The target was dual specificity protein phosphatase 12 from Glomeromycetes, or possibly one domain of it. Its site was a largely helical surface, joined by a strand and short loops, that mixed aromatic and aliphatic side chains with polar groups. All structures and outcomes here are a model's predictions, and none was verified by experiment.

Target: MNFTDPNTINNLGWNMVISWRKENFELNHDQIGYLTNMYASEIFPRLYVGSTLAASDKAWLMDHNITHILSITDHPPQQFLESYKYKTIPIRDNDSTNIMEHFDATYDFIYHAIRENGNVLVHCHRGVSRSATIAIAYIMKNSQMVSTAAYNFVKAKRPIICPNQGFLNQLKLYESMGCHVIKTNPKYWSYLVRRWSRSIFLPVHV

Starting binder, a nanobody: DVQLVESGGGLVQPGGSLRLSCAASESIFSGNDMAWYRQGPGEQRELVAVITTSGITIYADSVKGRFTISRDNAKNMVYLLMSNLRPEDTAVYYCNRLGYGPWGQGTQVTVSS

Predicted starting complex, target first:
Amino acid sequence: MNFTDPNTINNLGWNMVISWRKENFELNHDQIGYLTNMYASEIFPRLYVGSTLAASDKAWLMDHNITHILSITDHPPQQFLESYKYKTIPIRDNDSTNIMEHFDATYDFIYHAIRENGNVLVHCHRGVSRSATIAIAYIMKNSQMVSTAAYNFVKAKRPIICPNQGFLNQLKLYESMGCHVIKTNPKYWSYLVRRWSRSIFLPVHV
Amino acid sequence: DVQLVESGGGLVQPGGSLRLSCAASESIFSGNDMAWYRQGPGEQRELVAVITTSGITIYADSVKGRFTISRDNAKNMVYLLMSNLRPEDTAVYYCNRLGYGPWGQGTQVTVSS
């Protein structure tokens, strides 16, 4: 069986998840890494970046003492409303999506959760683009890192991250505004104008 | 109980070298990624280098190839070896666990001809 094939993992991965939770199997380093990538990675103390699989798995959430769930998706799996504090940012993983407009609110959600000694899961579908971008923005502001350093830091903790190019450009713009989304800043207005101009000349659909 | 002490700064000529040290309490150091920051006159504090618990290092572009971050887990120490120093490296240097908790006093590095 090939643990490196994402399309094979769905059925076999469940048996590996059961073994992983029981902590009684001979999972090698590569198998543990693969399961972590499928679920979530701890990027920072009390901060996890991951997938809908992690957000939908109550045993995983309990094992990691998750208290707050930040969903960066238009299809959030809010299955455990009575057990967790949820925030949803309903966006898609497109180059043209304005994720930056959410950086201040998501920062505040993560910041306050951690100050309450909570553990936060930030997730999207696969934990590689939308949620990774939000985590990078958090690290930029919290740890005073430029966008390239924060990207490299998060990549070192979760090697599969791959934010789309539009999101990478927005992280650079966020950096140039001092990690605040300042709506009167000319750089932000230039971004909005460029984004508006592109939407006029592109096909109208999602 | 939370204590960070930076040392090893001083006055040095351009092209010179310094080795900064950071002594951290067990509660700060153990299990945590560590970093050096610096703040020049009238400037914002900026990241210089990061070293993770697993030993992965990340550097600001302005110091790549000249600075080396390291850690000694047995002594709860973080180091910054600075080589080929330039006047723009003049700053107060701070050790921290990536912006968490209180900051130390820092150590002044002055690069002047």
């Amino acid at each position: 069986m090939n643990f490196t094939d994402p399309n094979t993992i769905n059925n076999l991965g469940w048996n590996m998840v059961i073994s992983w939770r029981k902590e009684n199997f001979e999972l090698n380093h590569d198998q543990i890494g693969y399961l972590t990538n499928m679920y979530a990675s701890e990027i920072f103390p009390r901060l996890y970046v991951g997938s809908t699989l992690a957000a939908s798995d109550k045993a995983w959430l309990m094992d990691h003492n998750i208290t707050h769930i930040l969903s960066i998706t238009d299809h959030p799996p809010q299955q455990f409303l009575e057990s967790y504090k949820y925030k949803t940012i309903p966006i898609r993983d497109n180059d043209s999506t304005n994720i930056m407009e959410h950086f201040d609110a998501t920062y505040d959600f993560i910041y306050h959760a951690i100050r309450e000694n909570g553990n936060v899961l930030v997730h999207c579908h696969r934990g590689v683009s939308r949620s990774a971008t939000i985590a990078i923005a958090y690290i930029m502001k919290n740890s005073q890192m430029v966008s390239t350093a924060a990207y490299n830091f998060v990549k070192a903790k979760r090697p599969i991250i791959c934010p789309n190019q539009g999101f990478l450009n927005q992280l650079k713009l966020y950096e140039s505004m001092g990690c605040h989304v300042i709506k009167t800043n000319p750089k932000y207005w230039s971004y909005l104008v460029r984004r508006w101009s592109r939407s006029i000349f592109l096909p109208v659909h999602v | 109980d939370v204590q960070l002490v930076e040392s090893g700064g001083g006055l040095v000529q351009p092209g010179g070298s310094l080795r900064l040290s950071c002594a951290a309490s067990e509660s700060i150091f153990s299990g945590n990624d560590m970093a050096w920051y610096r703040q020049g006159p009238g400037e914002q504090r900026e990241l210089v280098a990061v070293i993770t618990t697993s030993g992965i290092t990340i550097y600001a572009d302005s110091v790549k190839g000249r600075f080396t971050i390291s850690r000694d887990n047995a002594k709860n120490m973080v180091y910054l070896l600075m080589s080929n120093l330039r006047p723009e490296d003049t700053a107060v240097y701070y050790c921290n666990r990536l912006g968490y908790g209180p900051w130390g006093q820092g150590t002044q590095v002055t690069v002047s001809s």

Numbering is sequential along each chain, with no antibody scheme. At the start, target F153 was surrounded by binder D33 from CDR1, V50 and I58 from CDR2, and L98 from CDR3. D33 also formed a salt bridge with target K157, I58 reached target A149 and N152, and binder I56 rested on target A156. L98 and binder Y100 shared target F44, with Y100 also meeting target P45. Framework Y37 and the L98 backbone hydrogen-bonded to target S143, and framework L47 lay against target M145.

## Design 1: position 56

For the variant with I to R at position 56, binding probably deteriorated sharply. The CDR2 isoleucine had met the methyl group of target A156, whereas the arginine variant could not be placed reliably. A long, charged side chain plausibly suited that small nonpolar spot poorly. The starting binder remained the template, meaning the best design so far.

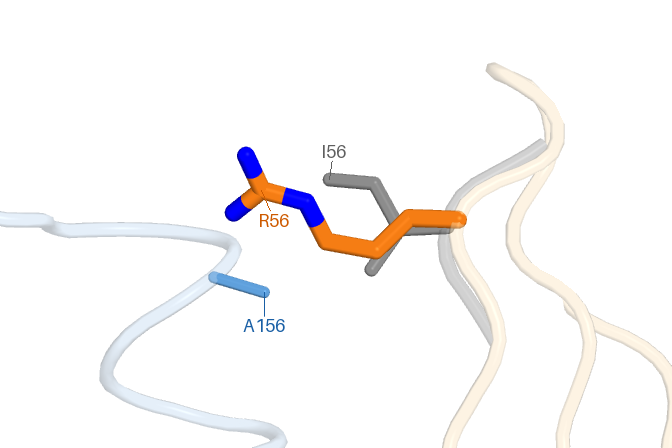
I to R at position 56 near target A156, laid onto the earlier pose, with the old side chain gray, the new one orange and target residues blue. Only one of the repeated predictions is pictured each time, with dashes for its possible hydrogen bonds; some don't hold up in repeat predictions, and the text doesn't count them.

## Design 2: positions 30 and 57

Next came S to R at position 30 and T to P at position 57, which together were predicted to help binding. Neither position held a steady target contact before or after, so contacts did not explain the gain. Proline may have stiffened CDR2, but its effect could not be separated from that of the CDR1 arginine. Both edits entered the template.

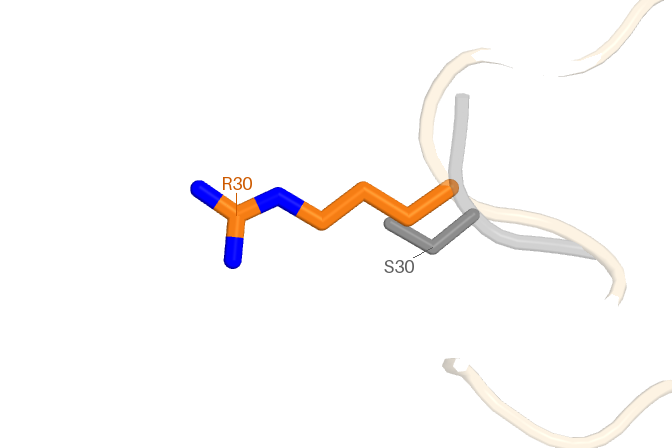
S to R at position 30, with no target residue close enough to draw.

## Design 3: position 56

The variant with I to T at position 56 was expected to associate more readily than the template, and replaced it. Where isoleucine had packed against target A156, threonine only grazed it. Close packing there was apparently dispensable, and a smaller, more polar residue that kept the beta branch may have suited the edge of the site.

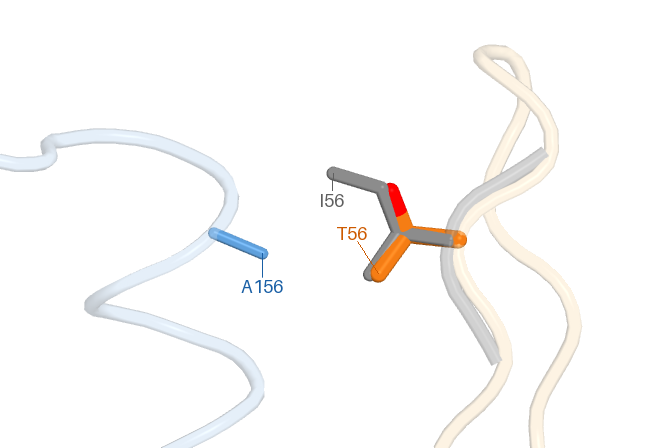
I to T at position 56, beside target A156.

## Design 4: position 100

With Y to G at position 100, the binder likely ranked far below the template. The CDR3 tyrosine had lain against target F44, and without it no dependable pose emerged. Glycine removed the aromatic ring and probably loosened the loop, either of which could have been costly.

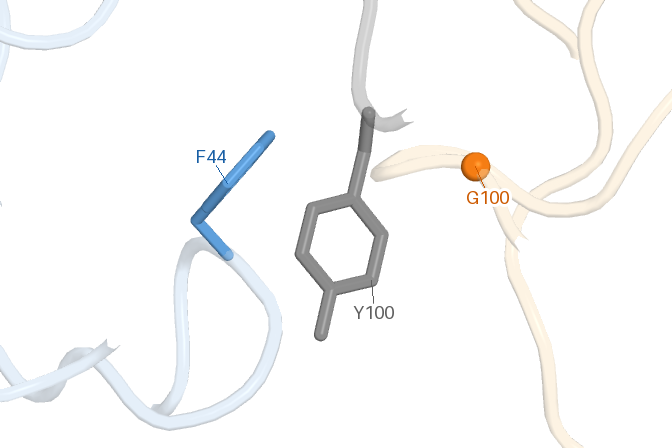
Y to G at position 100, with target F44.

## Design 5: positions 58 and 100

After I to F at position 58 and Y to N at position 100, the binder likely bound much more loosely. In the template, I58 fitted against target A149, N152 and F153, and Y100 against target F44. The variant's placement was uncertain. Adding bulk at one contact while removing a ring from the other left the cause ambiguous.

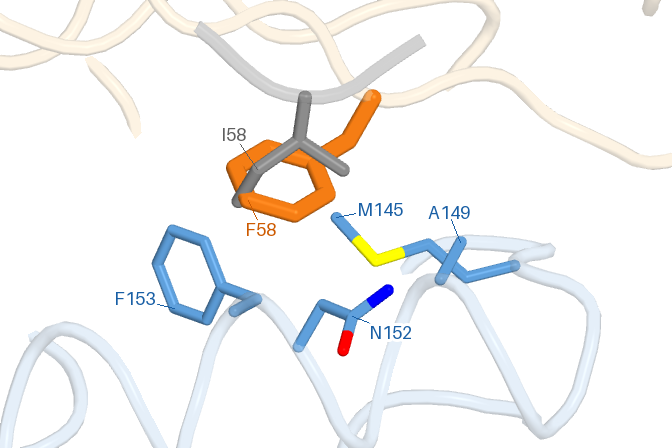
I to F at position 58, among target M145, A149, N152 and F153.

## Design 6: positions 56 and 58

For T to N at position 56 combined with I to V at position 58, predicted binding fell steeply. The light touch on target A156 and the packing around target F153 gave way to an unresolved pose. Valine may have been too short to fill the space, or asparagine may have altered CDR2 by losing the beta branch.

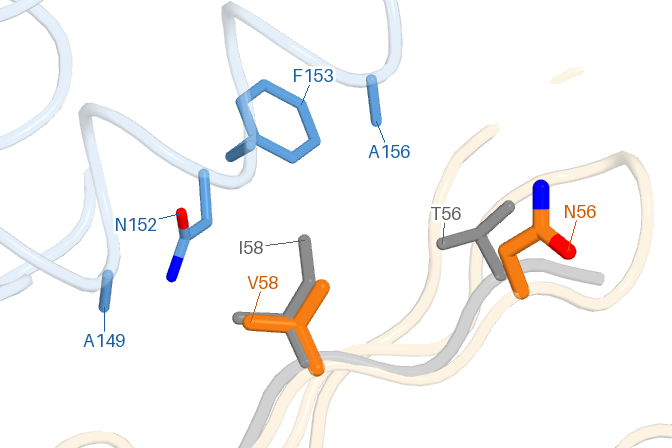
I to V at position 58 and T to N at position 56, laid onto the earlier pose, with target A149, N152, F153 and A156.

## Design 7: position 99

The edit here was G to D at position 99, and it was predicted to hurt binding badly. Glycine had made no steady target contact and the variant had no trustworthy pose, so contacts offered no direct explanation. Sitting between binder L98 and Y100, the glycine may have allowed the backbone shape that brought both to target F44.

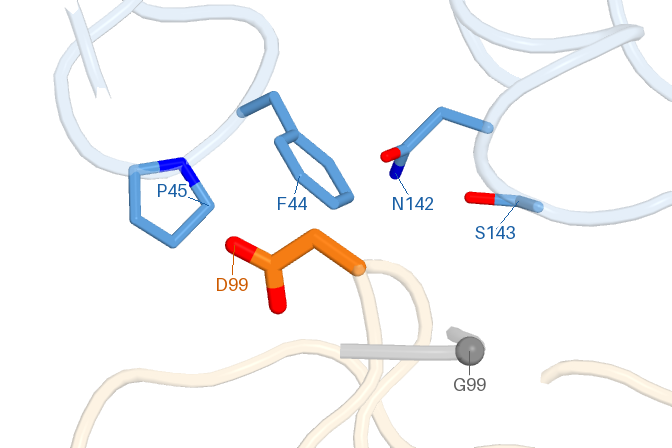
G to D at position 99, laid onto the earlier pose, near target F44, P45, N142 and S143.

## Design 8: position 58

Carrying I to F at position 58 alone, the binder was expected to associate far less readily than the template. The fit against target A149, N152 and F153 was replaced by no convincing arrangement, perhaps because a rigid ring was too bulky against the helix. This edit could therefore have accounted for the loss in design 5 by itself.

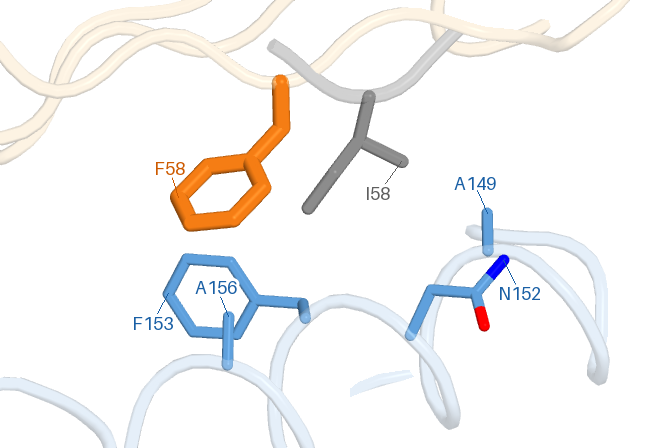
I to F at position 58, with target A149, N152, F153 and A156.

## Design 9: position 101

With G to D at position 101, the binder likely ranked above the template, and the edit was carried forward. Neither residue touched the target steadily, so any benefit was presumably indirect. Aspartate may have restrained CDR3 just beyond Y100 while leaving its charge in solvent.

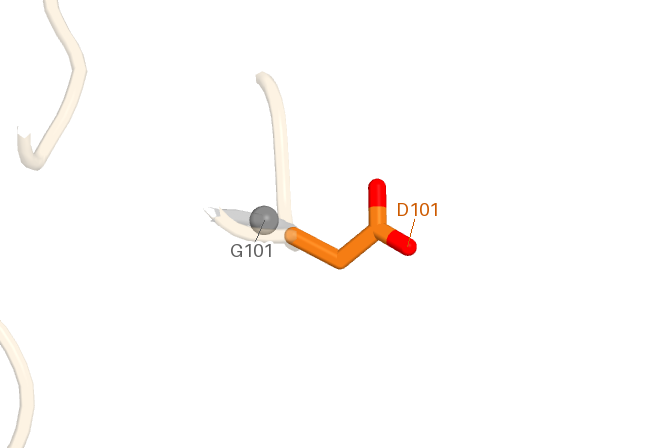
G to D at position 101, with no target residue near enough to show.

## Design 10: positions 33 and 100

After D to N at position 33 and Y to F at position 100, the binder likely held on far more weakly. D33 had touched target F153 and paired with target K157, while Y100 had met target F44. The variant found no clear pose. Since phenylalanine kept the ring, the lost charge was the likelier cause, though neither edit was tested alone.

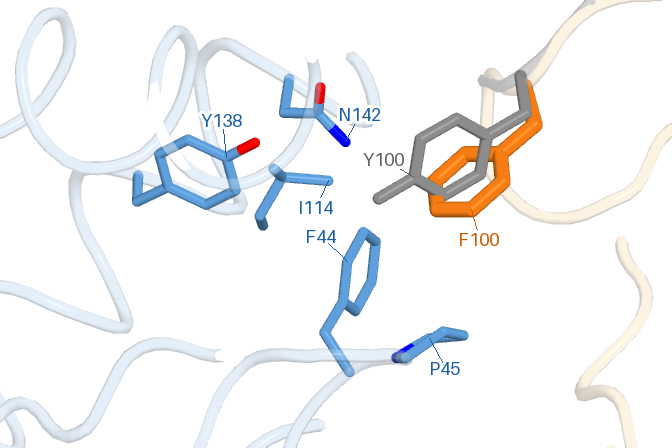
Y to F at position 100, laid onto the earlier pose, with target F44, P45, I114, Y138 and N142.

## Design 11: position 56

For the variant with T to F at position 56, binding probably worsened greatly. Phenylalanine packed against target A156, which threonine had only brushed, so more contact did not mean a better design. The ring may have nudged the neighboring CDR2 residues out of their preferred fit.

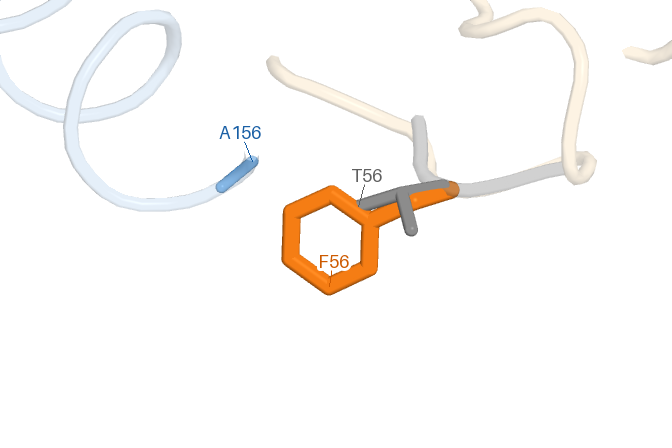
T to F at position 56, beside target A156.

## Design 12: position 52

Then came T to N at position 52, which was computed to harm binding severely. This CDR2 threonine had only skimmed target K157, and the variant could not be positioned with confidence. So slight a contact hardly explained the loss, and threonine may instead have supported the loop's shape.

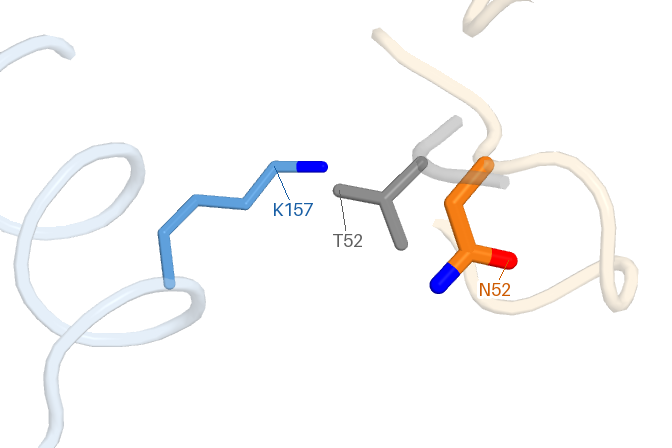
T to N at position 52, near target K157.

## Design 13: position 50

The variant with V to M at position 50 was predicted to associate much less readily than the template. Valine had sat against target F153, while methionine gave no settled pose. Both are hydrophobic, which suggested that valine's compact shape mattered.

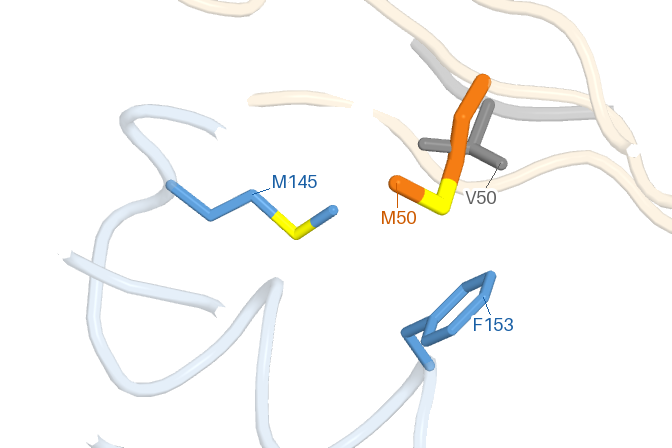
V to M at position 50, with target M145 and F153.

## Design 14: positions 58 and 100

With I to F at position 58 and Y to L at position 100, the binder likely fell far behind the template. By then I58 contacted target N152 and F153, and Y100 still met target F44. No reliable complex emerged for the variant. Leucine did not rescue the unfavorable F58, but its own effect remained unknown.

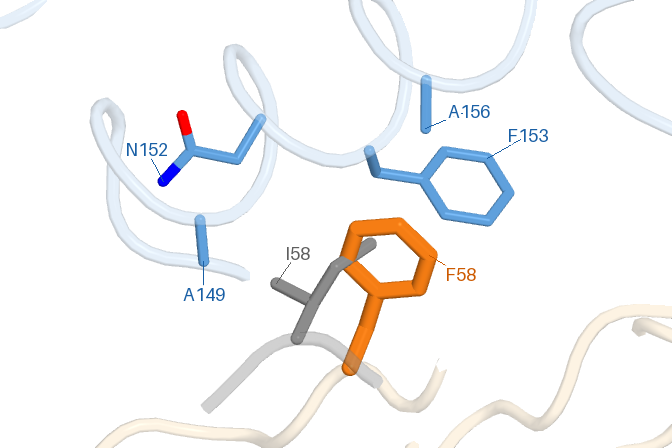
I to F at position 58, near target A149, N152, F153 and A156.

## Design 15: position 50

After V to E at position 50, the binder likely bound far more loosely. Valine's nonpolar contact with target F153 gave way to an uncertain pose. Glutamate, like methionine, was longer and lacked the beta branch, and it probably added the cost of burying a charge.

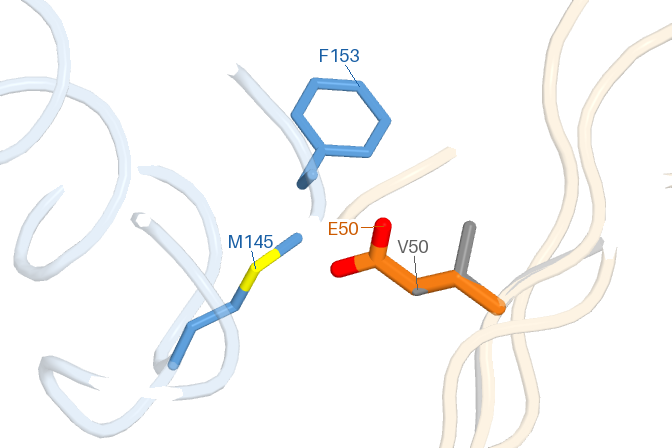
V to E at position 50, laid onto the earlier pose, with target M145 and F153.

## Design 16: position 56

For T to W at position 56, modelled binding deteriorated heavily. Threonine had lightly touched target A156, whereas the tryptophan variant had no credible placement. Together with arginine and phenylalanine, this suggested little tolerance for large side chains here.

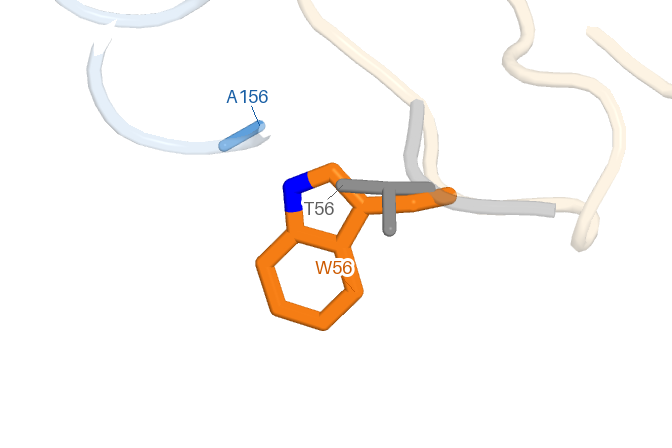
T to W at position 56, beside target A156.

## Design 17: position 58

I to F at position 58 returned, now on the template carrying D101, and was again predicted to hurt binding greatly. Isoleucine's packing against target N152 and F153 once more gave way to an undefined pose. The CDR3 edit had apparently made the ring no easier to accommodate.

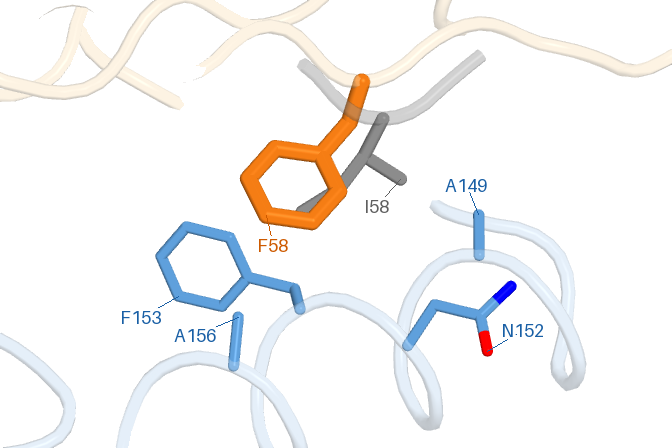
I to F at position 58, alongside target A149, N152, F153 and A156.

## Design 18: positions 32 and 33

The variant with N to D at position 32 and D to N at position 33 was expected to associate far less readily than the template. N32 had grazed target P45, while D33 had met target F153 and K157. The swap kept the net charge but yielded no secure pose. The carboxylate probably needed to sit at position 33, although D32 may have done harm of its own.

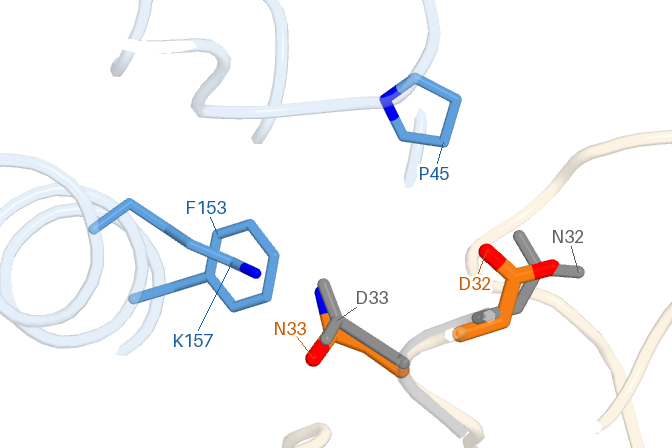
D to N at position 33 and N to D at position 32, with target P45, F153 and K157.

## What the target favored

The best was design 9, predicted to bind far better than the start. It carried S to R at position 30, I to T at position 56, T to P at position 57 and G to D at position 101.

Final binder: DVQLVESGGGLVQPGGSLRLSCAASESIFRGNDMAWYRQGPGEQRELVAVITTSGTPIYADSVKGRFTISRDNAKNMVYLLMSNLRPEDTAVYYCNRLGYDPWGQGTQVTVSS

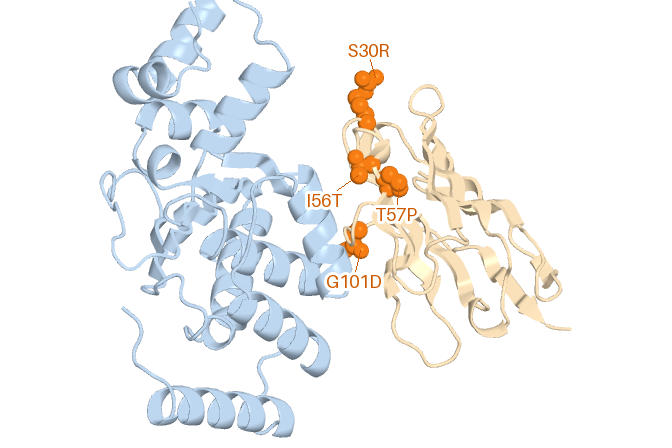
The whole final complex, with the target pale blue, the binder pale orange and side chains that differ from the start as orange spheres.

The predictions favored keeping the original core, which was confidently modelled in the final complex. That meant compact, branched hydrophobic residues, V50 and I58, against target F153, an acidic D33 opposite target K157, and probably an aromatic ring at position 100 against target F44. Binder Y37, L47 and L98 completed the interface but were never edited.

The predicted gains came outside that core, from a small threonine at position 56, aspartate at 101, and the R30 and P57 pair. The predictions argued against large side chains at binder position 56, phenylalanine at 58, longer residues at 50 and glycine at 100, and less directly against neutralizing D33. They also favored keeping binder T52 and G99, despite their slight or absent contact with the target.